# Mutating a minibinder against an Acidobacteriota PDZ domain-containing protein

The site on this PDZ domain-containing protein from Acidobacteriota posed a problem of mixed chemistry. Aliphatic side chains and tyrosines lay among loops bearing charges and exposed backbone, so a binder had to cover nonpolar surface without stranding polar groups away from water. All structures and binding effects described here were inferred by computation, and none was measured.

Target sequence, possibly one domain of the protein: MPSYADSSDGLKLDGVREGSPAEKAGLKAGDKVVKLAGRDVRNVYDYTQALSEMKAGQEYEVEVLRDGQRLTFKITPAVRK

Starting sequence of the 78-residue minibinder: DDDIAIVAMLFSLFGFSKNERKIAKEFIKEAKRKKSKKAKKIIKKLKKLAKRIEKEDDEEVANEFLSVFGELVELVQQ

Predicted complex (target, then binder):
Amino acid sequence: MPSYADSSDGLKLDGVREGSPAEKAGLKAGDKVVKLAGRDVRNVYDYTQALSEMKAGQEYEVEVLRDGQRLTFKITPAVRK
Amino acid sequence: DDDIAIVAMLFSLFGFSKNERKIAKEFIKEAKRKKSKKAKKIIKKLKKLAKRIEKEDDEEVANEFLSVFGELVELVQQ
Repeated sequence: MPSYADSSDGLKLDGVREGSPAEKAGLKAGDKVVKLAGRDVRNVYDYTQALSEMKAGQEYEVEVLRDGQRLTFKITPAVRK
Repeated sequence: DDDIAIVAMLFSLFGFSKNERKIAKEFIKEAKRKKSKKAKKIIKKLKKLAKRIEKEDDEEVANEFLSVFGELVELVQQ
């Protein structure tokens, strides 16, 4: 199985788009997503699997590690917003 | 190029920025290699849906994109 998860468990965000659901939720560049919509996220495969089961317009919880702290945010996937 | 656009659309629904080029290379290339005929059909549909989302703020089209992407994810994992 090829892997594009690089270094550690979780999906580290390289950036957060201005005006996006992630920014509105309070996520920041450098956050490491470790859980999304109730699924553990250890790598990019886990992340894409979680996304594929979500629906735009519906609110989900996302957990990240930031500076050694586990933080929980609520995010709603949306077109353009 | 088109494969990158599919991944970029997926992340744009959240506004995440994460190495979309690398993900497109590894994930979508793998799907094409493993199940080339079925994967090509799914990817073609994803490209059409992604373009519609860019032109229209249609939540139903976005949800169809996510559902079809889920078909590709399942294909790759089998």

Each variant was built from the parent sequence, meaning the best design up to that point, and was compared with it. Mutations always refer to the binder and were carried forward only where stated.

1. F11L/F14K/S17P/D57S changed two helix 1 positions and two loop positions. F11 had touched target Y47 and L51, while F14 had lain against target L51, M54, I75 and P77 and shared a backbone hydrogen bond with target A22. S17 had made backbone bonds to target D14 and G15, and D57 a salt bridge to target R80. The modelled interaction got weaker, and the binder could not be placed reliably. Lysine in a nonpolar pocket and proline's missing amide hydrogen were both plausible causes, though neither was isolated.

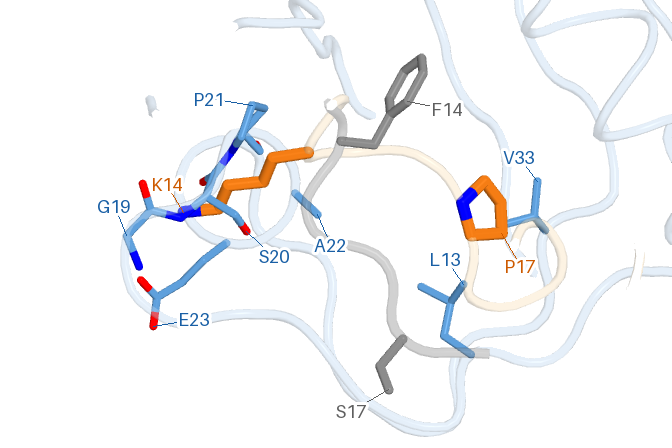
F14K/S17P laid onto the parent's pose near target L13, S20, P21, A22 and V33, with old side chains gray, new ones orange and target residues blue. These views use one predicted model apiece and draw its polar contacts as dashes; the text follows the consensus of the predictions, so the two can differ.

2. A62G removed a helix 4 methyl group that had only grazed target A56 and V79. The modelled interaction weakened, leaving no dependable pose. Such light contacts hardly explained the loss, but glycine may have loosened the helix.

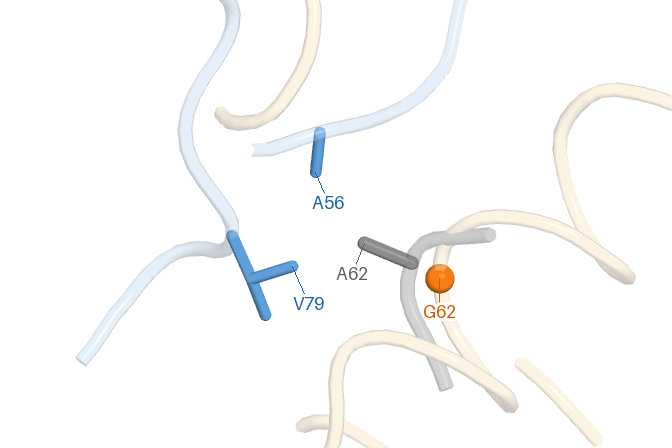
A62G beside target A56 and V79.

3. F11Y/F27Y/E59Q/L66I made conservative changes in helices 1, 2 and 4. F11 had contacted target Y47 and L51, F27 target Y45, E59 target A56, and L66 target K55. The modelled interaction was essentially unchanged, and the parent sequence stayed. Y11 now met target R17, Y27 met target T48, Q59 hydrogen-bonded to the target A56 backbone, and I66 touched target S52, M54 and K55. Either the changes were tolerated or their effects cancelled.

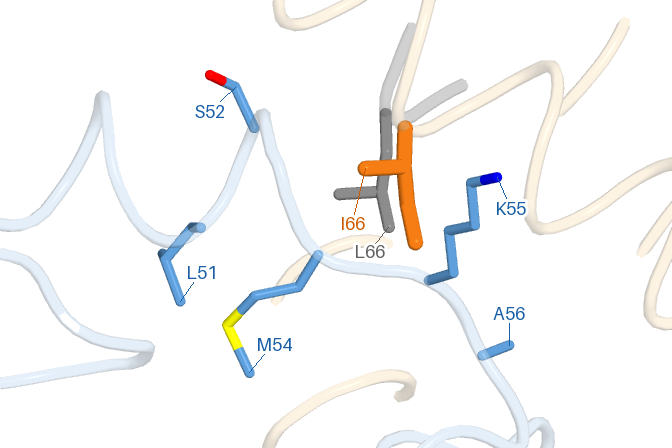
L66I with target L51, S52, M54, K55 and A56.

4. F16L/F27N replaced two aromatic rings. F16, in the loop after helix 1, had nestled among target L13, A22, L27, Y47 and I75, and F27 in helix 2 had rested on target Y45. The result was a weaker modelled interaction with uncertain geometry. Leucine may have underfilled the pocket, or asparagine may have covered the tyrosine poorly.

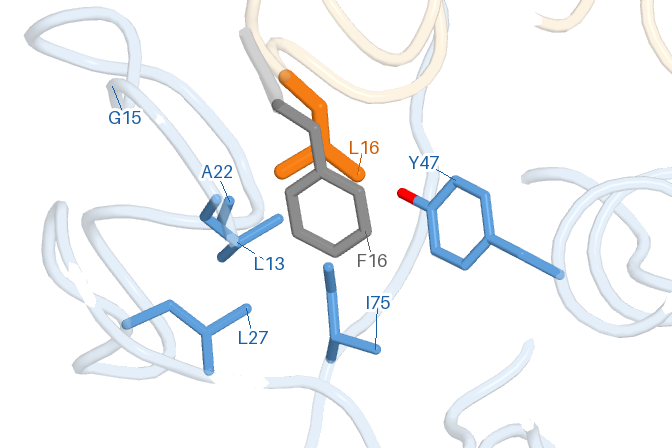
F16L among target L13, A22, L27, Y47 and I75.

5. D57L/E59R replaced two acids around the start of helix 4. D57 had touched target V79 and paired with target R80, and E59 had lain against target A56. The modelled interaction got weaker, and no trustworthy pose emerged. Making this segment more positive probably suited the basic target residues nearby poorly.

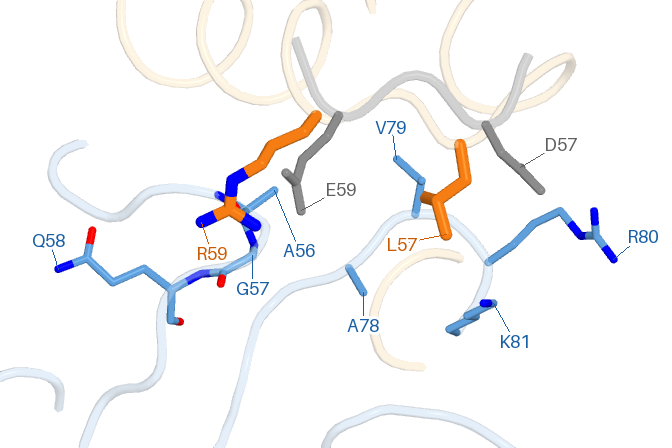
D57L/E59R laid onto the parent's pose near target A56, V79, R80 and K81.

6. L13K put a charge at a helix 1 position whose backbone had hydrogen-bonded to that of target A78. This weakened the modelled interaction and left the binder's placement unresolved. Lysine could make the same backbone bond, so the likely problem was a charged side chain in nonpolar surroundings.

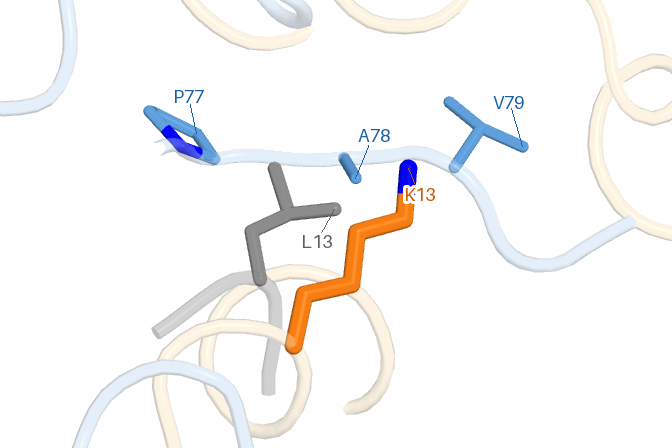
L13K beside target P77, A78 and V79.

7. E20D/L66M shortened a helix 2 acid that had lacked a steady partner and replaced a helix 4 leucine that had touched target K55. The modelled interaction got stronger, and this variant became the parent sequence. D20 lay against target Y47 and hydrogen-bonded to it, M66 reached target L51 and S52, and binder K18 gained a backbone bond to target G15. A better-placed carboxylate and a more adaptable nonpolar chain could each have contributed.

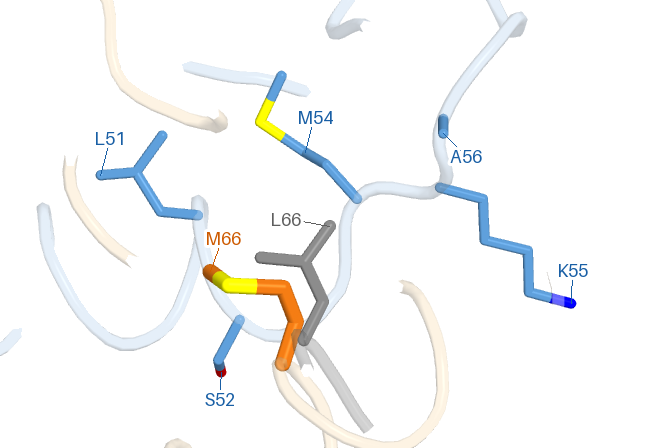
L66M with target L51, S52, M54, K55 and A56.

8. S17G/D20G/K32R/E74K altered the first loop and helices 2 and 4. S17 had skimmed target residues 13 to 16 and Y47, D20 had hydrogen-bonded to target Y47, E74 had done so to target Q49, and K32 had no regular partner. A weaker modelled interaction followed. G20 and R32 made no lasting contact, G17 remained peripheral, and K74 touched target Q49 without the bond. Binder F16 also lost target A22 and L27. The missing hydrogen bonds and a glycine within helix 2 were reasonable suspects.

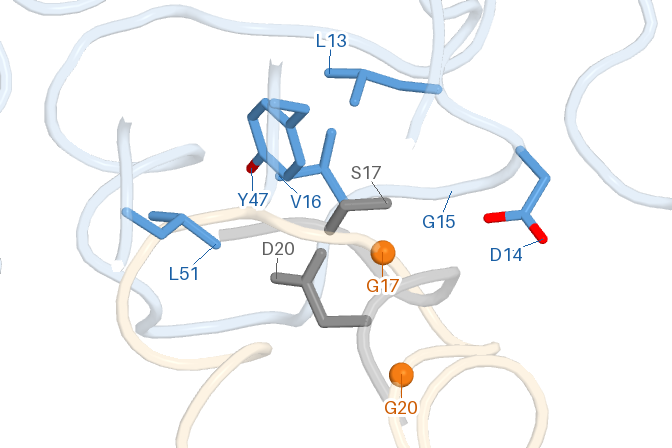
S17G/D20G near target D14, G15, V16 and Y47.

9. E59I put a branched nonpolar residue where the helix 4 glutamate had met target A56. The modelled interaction weakened. Isoleucine still touched target A56, so the contacts gave no explanation, although lost negative charge would also fit variant 5. The neutral glutamine in variant 3 suggested that polarity might suffice.

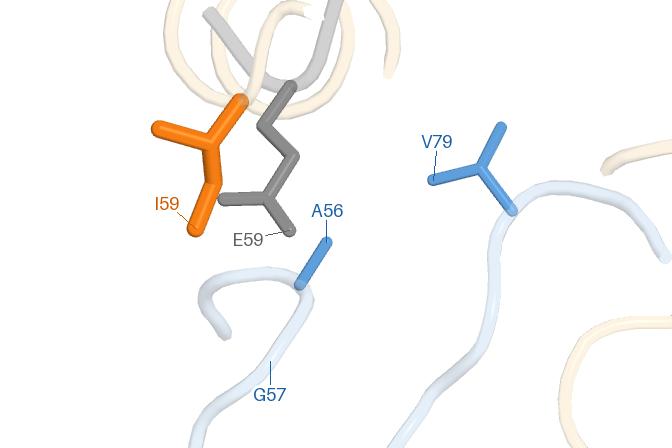
E59I beside target A56, G57 and V79.

10. F16Y/D57W enlarged two loop residues. F16 had been surrounded by target A22, L27, L36, Y47, L51, V62 and I75, while D57 had touched target V79 and K81. The modelled interaction came out weaker. Y16 shifted toward target P21, M54 and P77, and W57 lay against target V79 and R80. The pocket may have resisted burying a hydroxyl, but the loss of the acid could also have mattered.

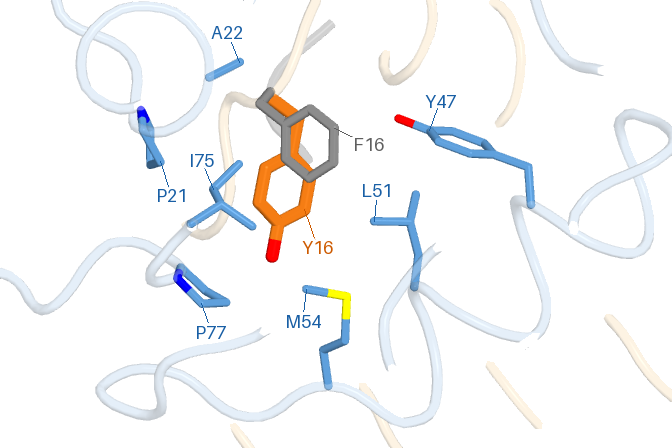
F16Y among target P21, A22, Y47, L51, M54, I75 and P77.

11. F11E exchanged a helix 1 ring, which had rested on target T48 and L51, for a carboxylate. The modelled interaction grew stronger, and the mutation entered the parent sequence. E11 only brushed target R17, but binder L13 gained target L51, and binder F14 gained target L36 and a backbone hydrogen bond to target S20. Binder S12 and K18 lost backbone bonds. Removing the ring may have let its neighbours settle more closely, helped by attraction to the arginine.

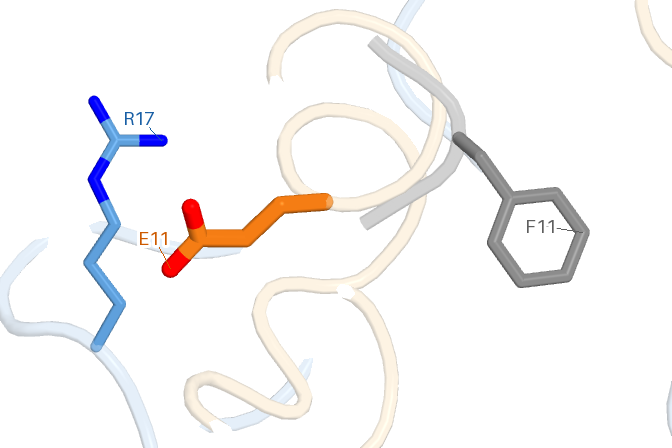
F11E near target R17, with the old binder laid onto the new pose.

12. F14Y added a hydroxyl to the helix 1 ring enclosed by target L36, Y47, L51, M54, I75 and P77. The modelled interaction became far weaker. Y14 hydrogen-bonded to the target M54 backbone and touched target P77, but lost the other pocket contacts and the backbone bonds to target S20 and A22. Satisfying the hydroxyl apparently pulled the ring out of position.

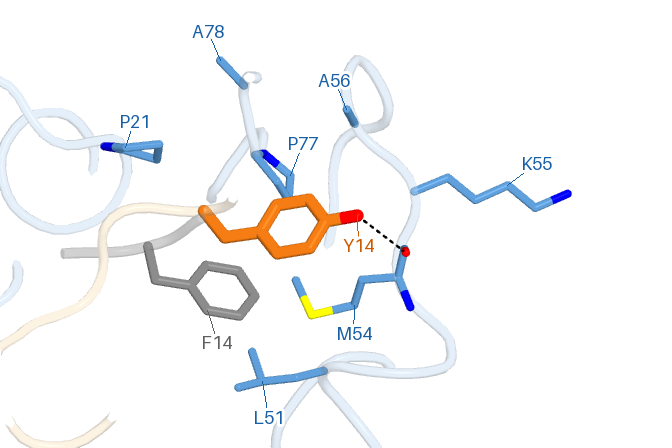
F14Y with target P21, L51, M54 and P77.

13. F14Y/F27I paired the same pocket mutation with a change to the helix 2 ring that had covered target V44 and Y45. Again the modelled interaction was much weaker. Y14 kept only target L51, I27 touched target T48, and binder G15 lost its backbone bond to target R17. Given variant 12, the tyrosine was probably enough to account for the loss.

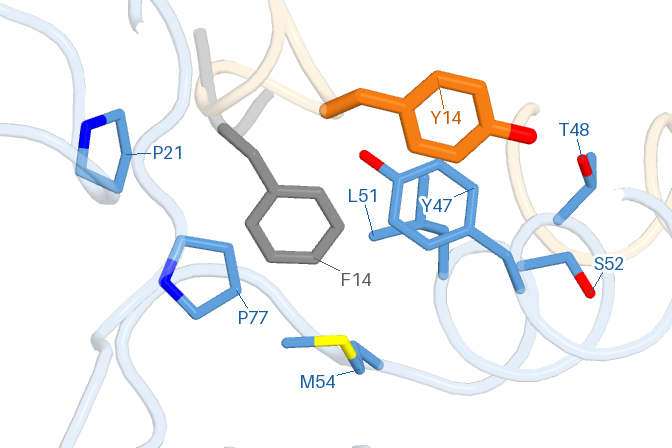
F14Y with target Y47, T48, L51, M54 and P77.

14. L10Y/N19Q/E26M/G70Q spanned helices 1, 2 and 4. L10 had lightly touched target L51, as G70 had target S52. N19 had contacted target L11 and L13 and bonded to the backbone of target K12 and D14, while E26 had met target Y4. The modelled interaction strengthened, and all four mutations were carried forward. Y10 covered target Y47 and L51, and Q70 hydrogen-bonded to target T48 and Q49. Q19 retained only target L11, and M26 grazed target V44. The longer reach at binder positions 10 and 70 offered a plausible explanation, though no mutation was tested alone.

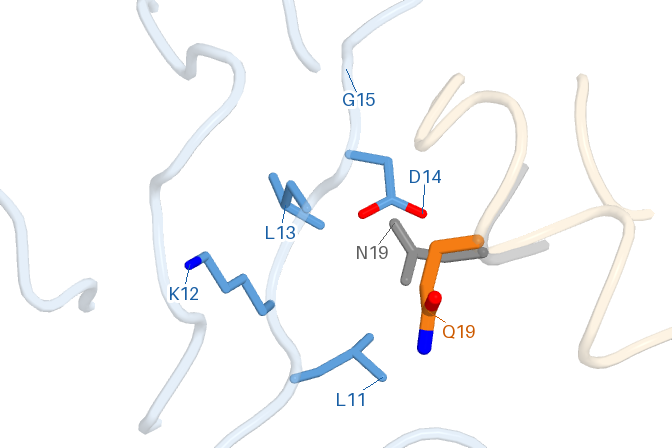
N19Q beside target L11, K12, L13, D14 and G15.

15. S12R/S17G replaced two serines. S12 in helix 1 had made faint contact with target R17, P21, A78 and R80, and S17 in the loop had lain against target G15 and V16. The pair gave a stronger modelled interaction and joined the parent sequence. R12 ran along target R80 and K81 and bonded through its backbone to target R17, which binder E11 now contacted more fully. G17 only skimmed target G15. Added packing or loop freedom may have outweighed the repulsion between like charges.

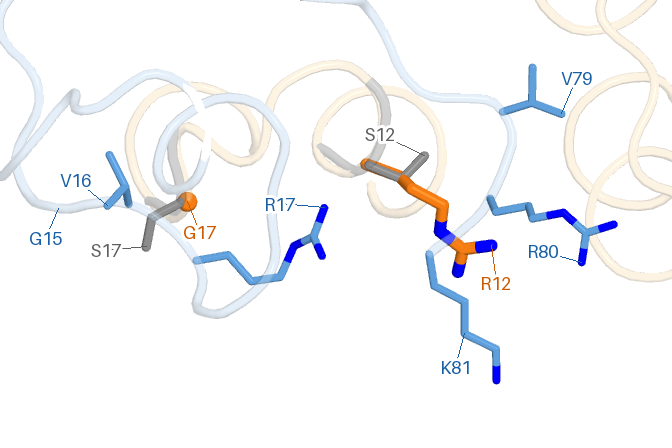
S12R/S17G near target G15, V16, R17, R80 and K81.

16. D20E/K22T changed two helix 2 residues, of which D20 had hydrogen-bonded to target Y47 and K22 had touched target Y4. The modelled interaction got far weaker. Both new residues kept those contacts, so the local picture did not explain the drop. Farther away, binder Y10 lost target Y47 and L51, and binder R12 lost its bond to target R17. The longer acid might have displaced the binder, but K22T could not be excluded.

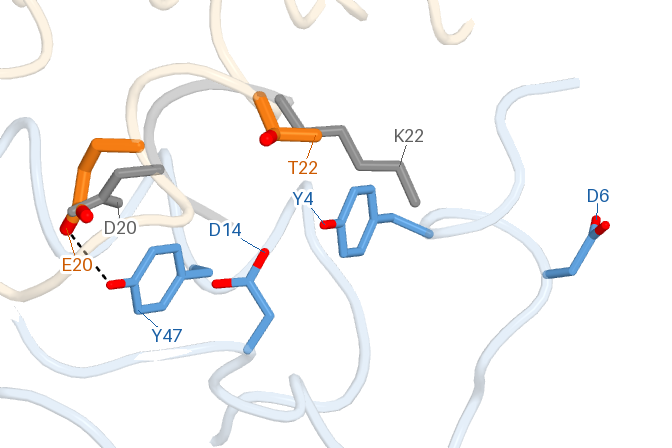
D20E/K22T with target Y4, D6, D14 and Y47.

Variant 15 was the best overall, carrying L10Y/F11E/S12R/S17G/N19Q/E20D/E26M/L66M/G70Q. Its modelled interaction was far stronger than that of the starting design, and its interface was predicted with confidence.

Final sequence: DDDIAIVAMYERLFGFGKQDRKIAKMFIKEAKRKKSKKAKKIIKKLKKLAKRIEKEDDEEVANEFMSVFQELVELVQQ

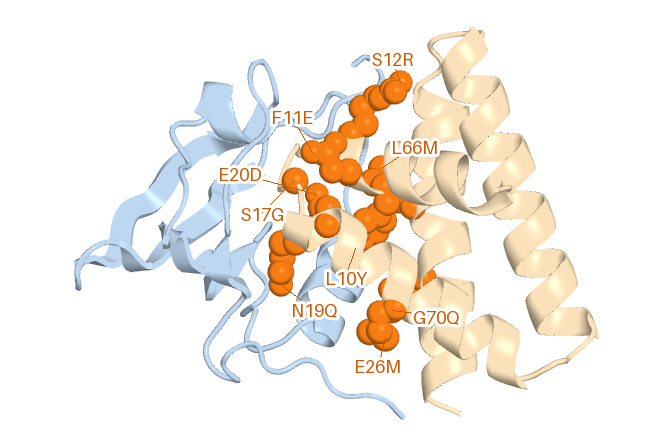
The whole final complex, with the target pale blue, the binder pale orange and side chains that differ from the start as orange spheres.

The predictions favored a core of binder F14 and F16, the first among target L36, Y47, L51, M54, I75 and P77, the second among target L11, L13, A22, L27, V33 and Y47. Backbone hydrogen bonds from binder residues 12 to 15 tied this core to target R17, S20, A22 and A78. Around it, nonpolar or aromatic side chains at binder positions 10, 13, 23, 27 and 66 covered the target helix bearing V44, Y47 and L51.

At the rim, the favored design used polar residues of suitable reach: binder E11 and D57 formed salt bridges with target R17 and R80, binder D20 bonded to target Y47, and binder Q70 to target T48 and Q49. Of the retained mutations, only F11E was tested alone.

The predictions argued most clearly against tyrosine at binder position 14, and also against lysine at 13, isoleucine at 59 and glycine at 62. Less directly, combined mutations argued against replacing binder F16, D20 or D57. Overall, they favored plain phenyl rings in the pocket, with charges and hydrogen-bonding side chains kept to its edge.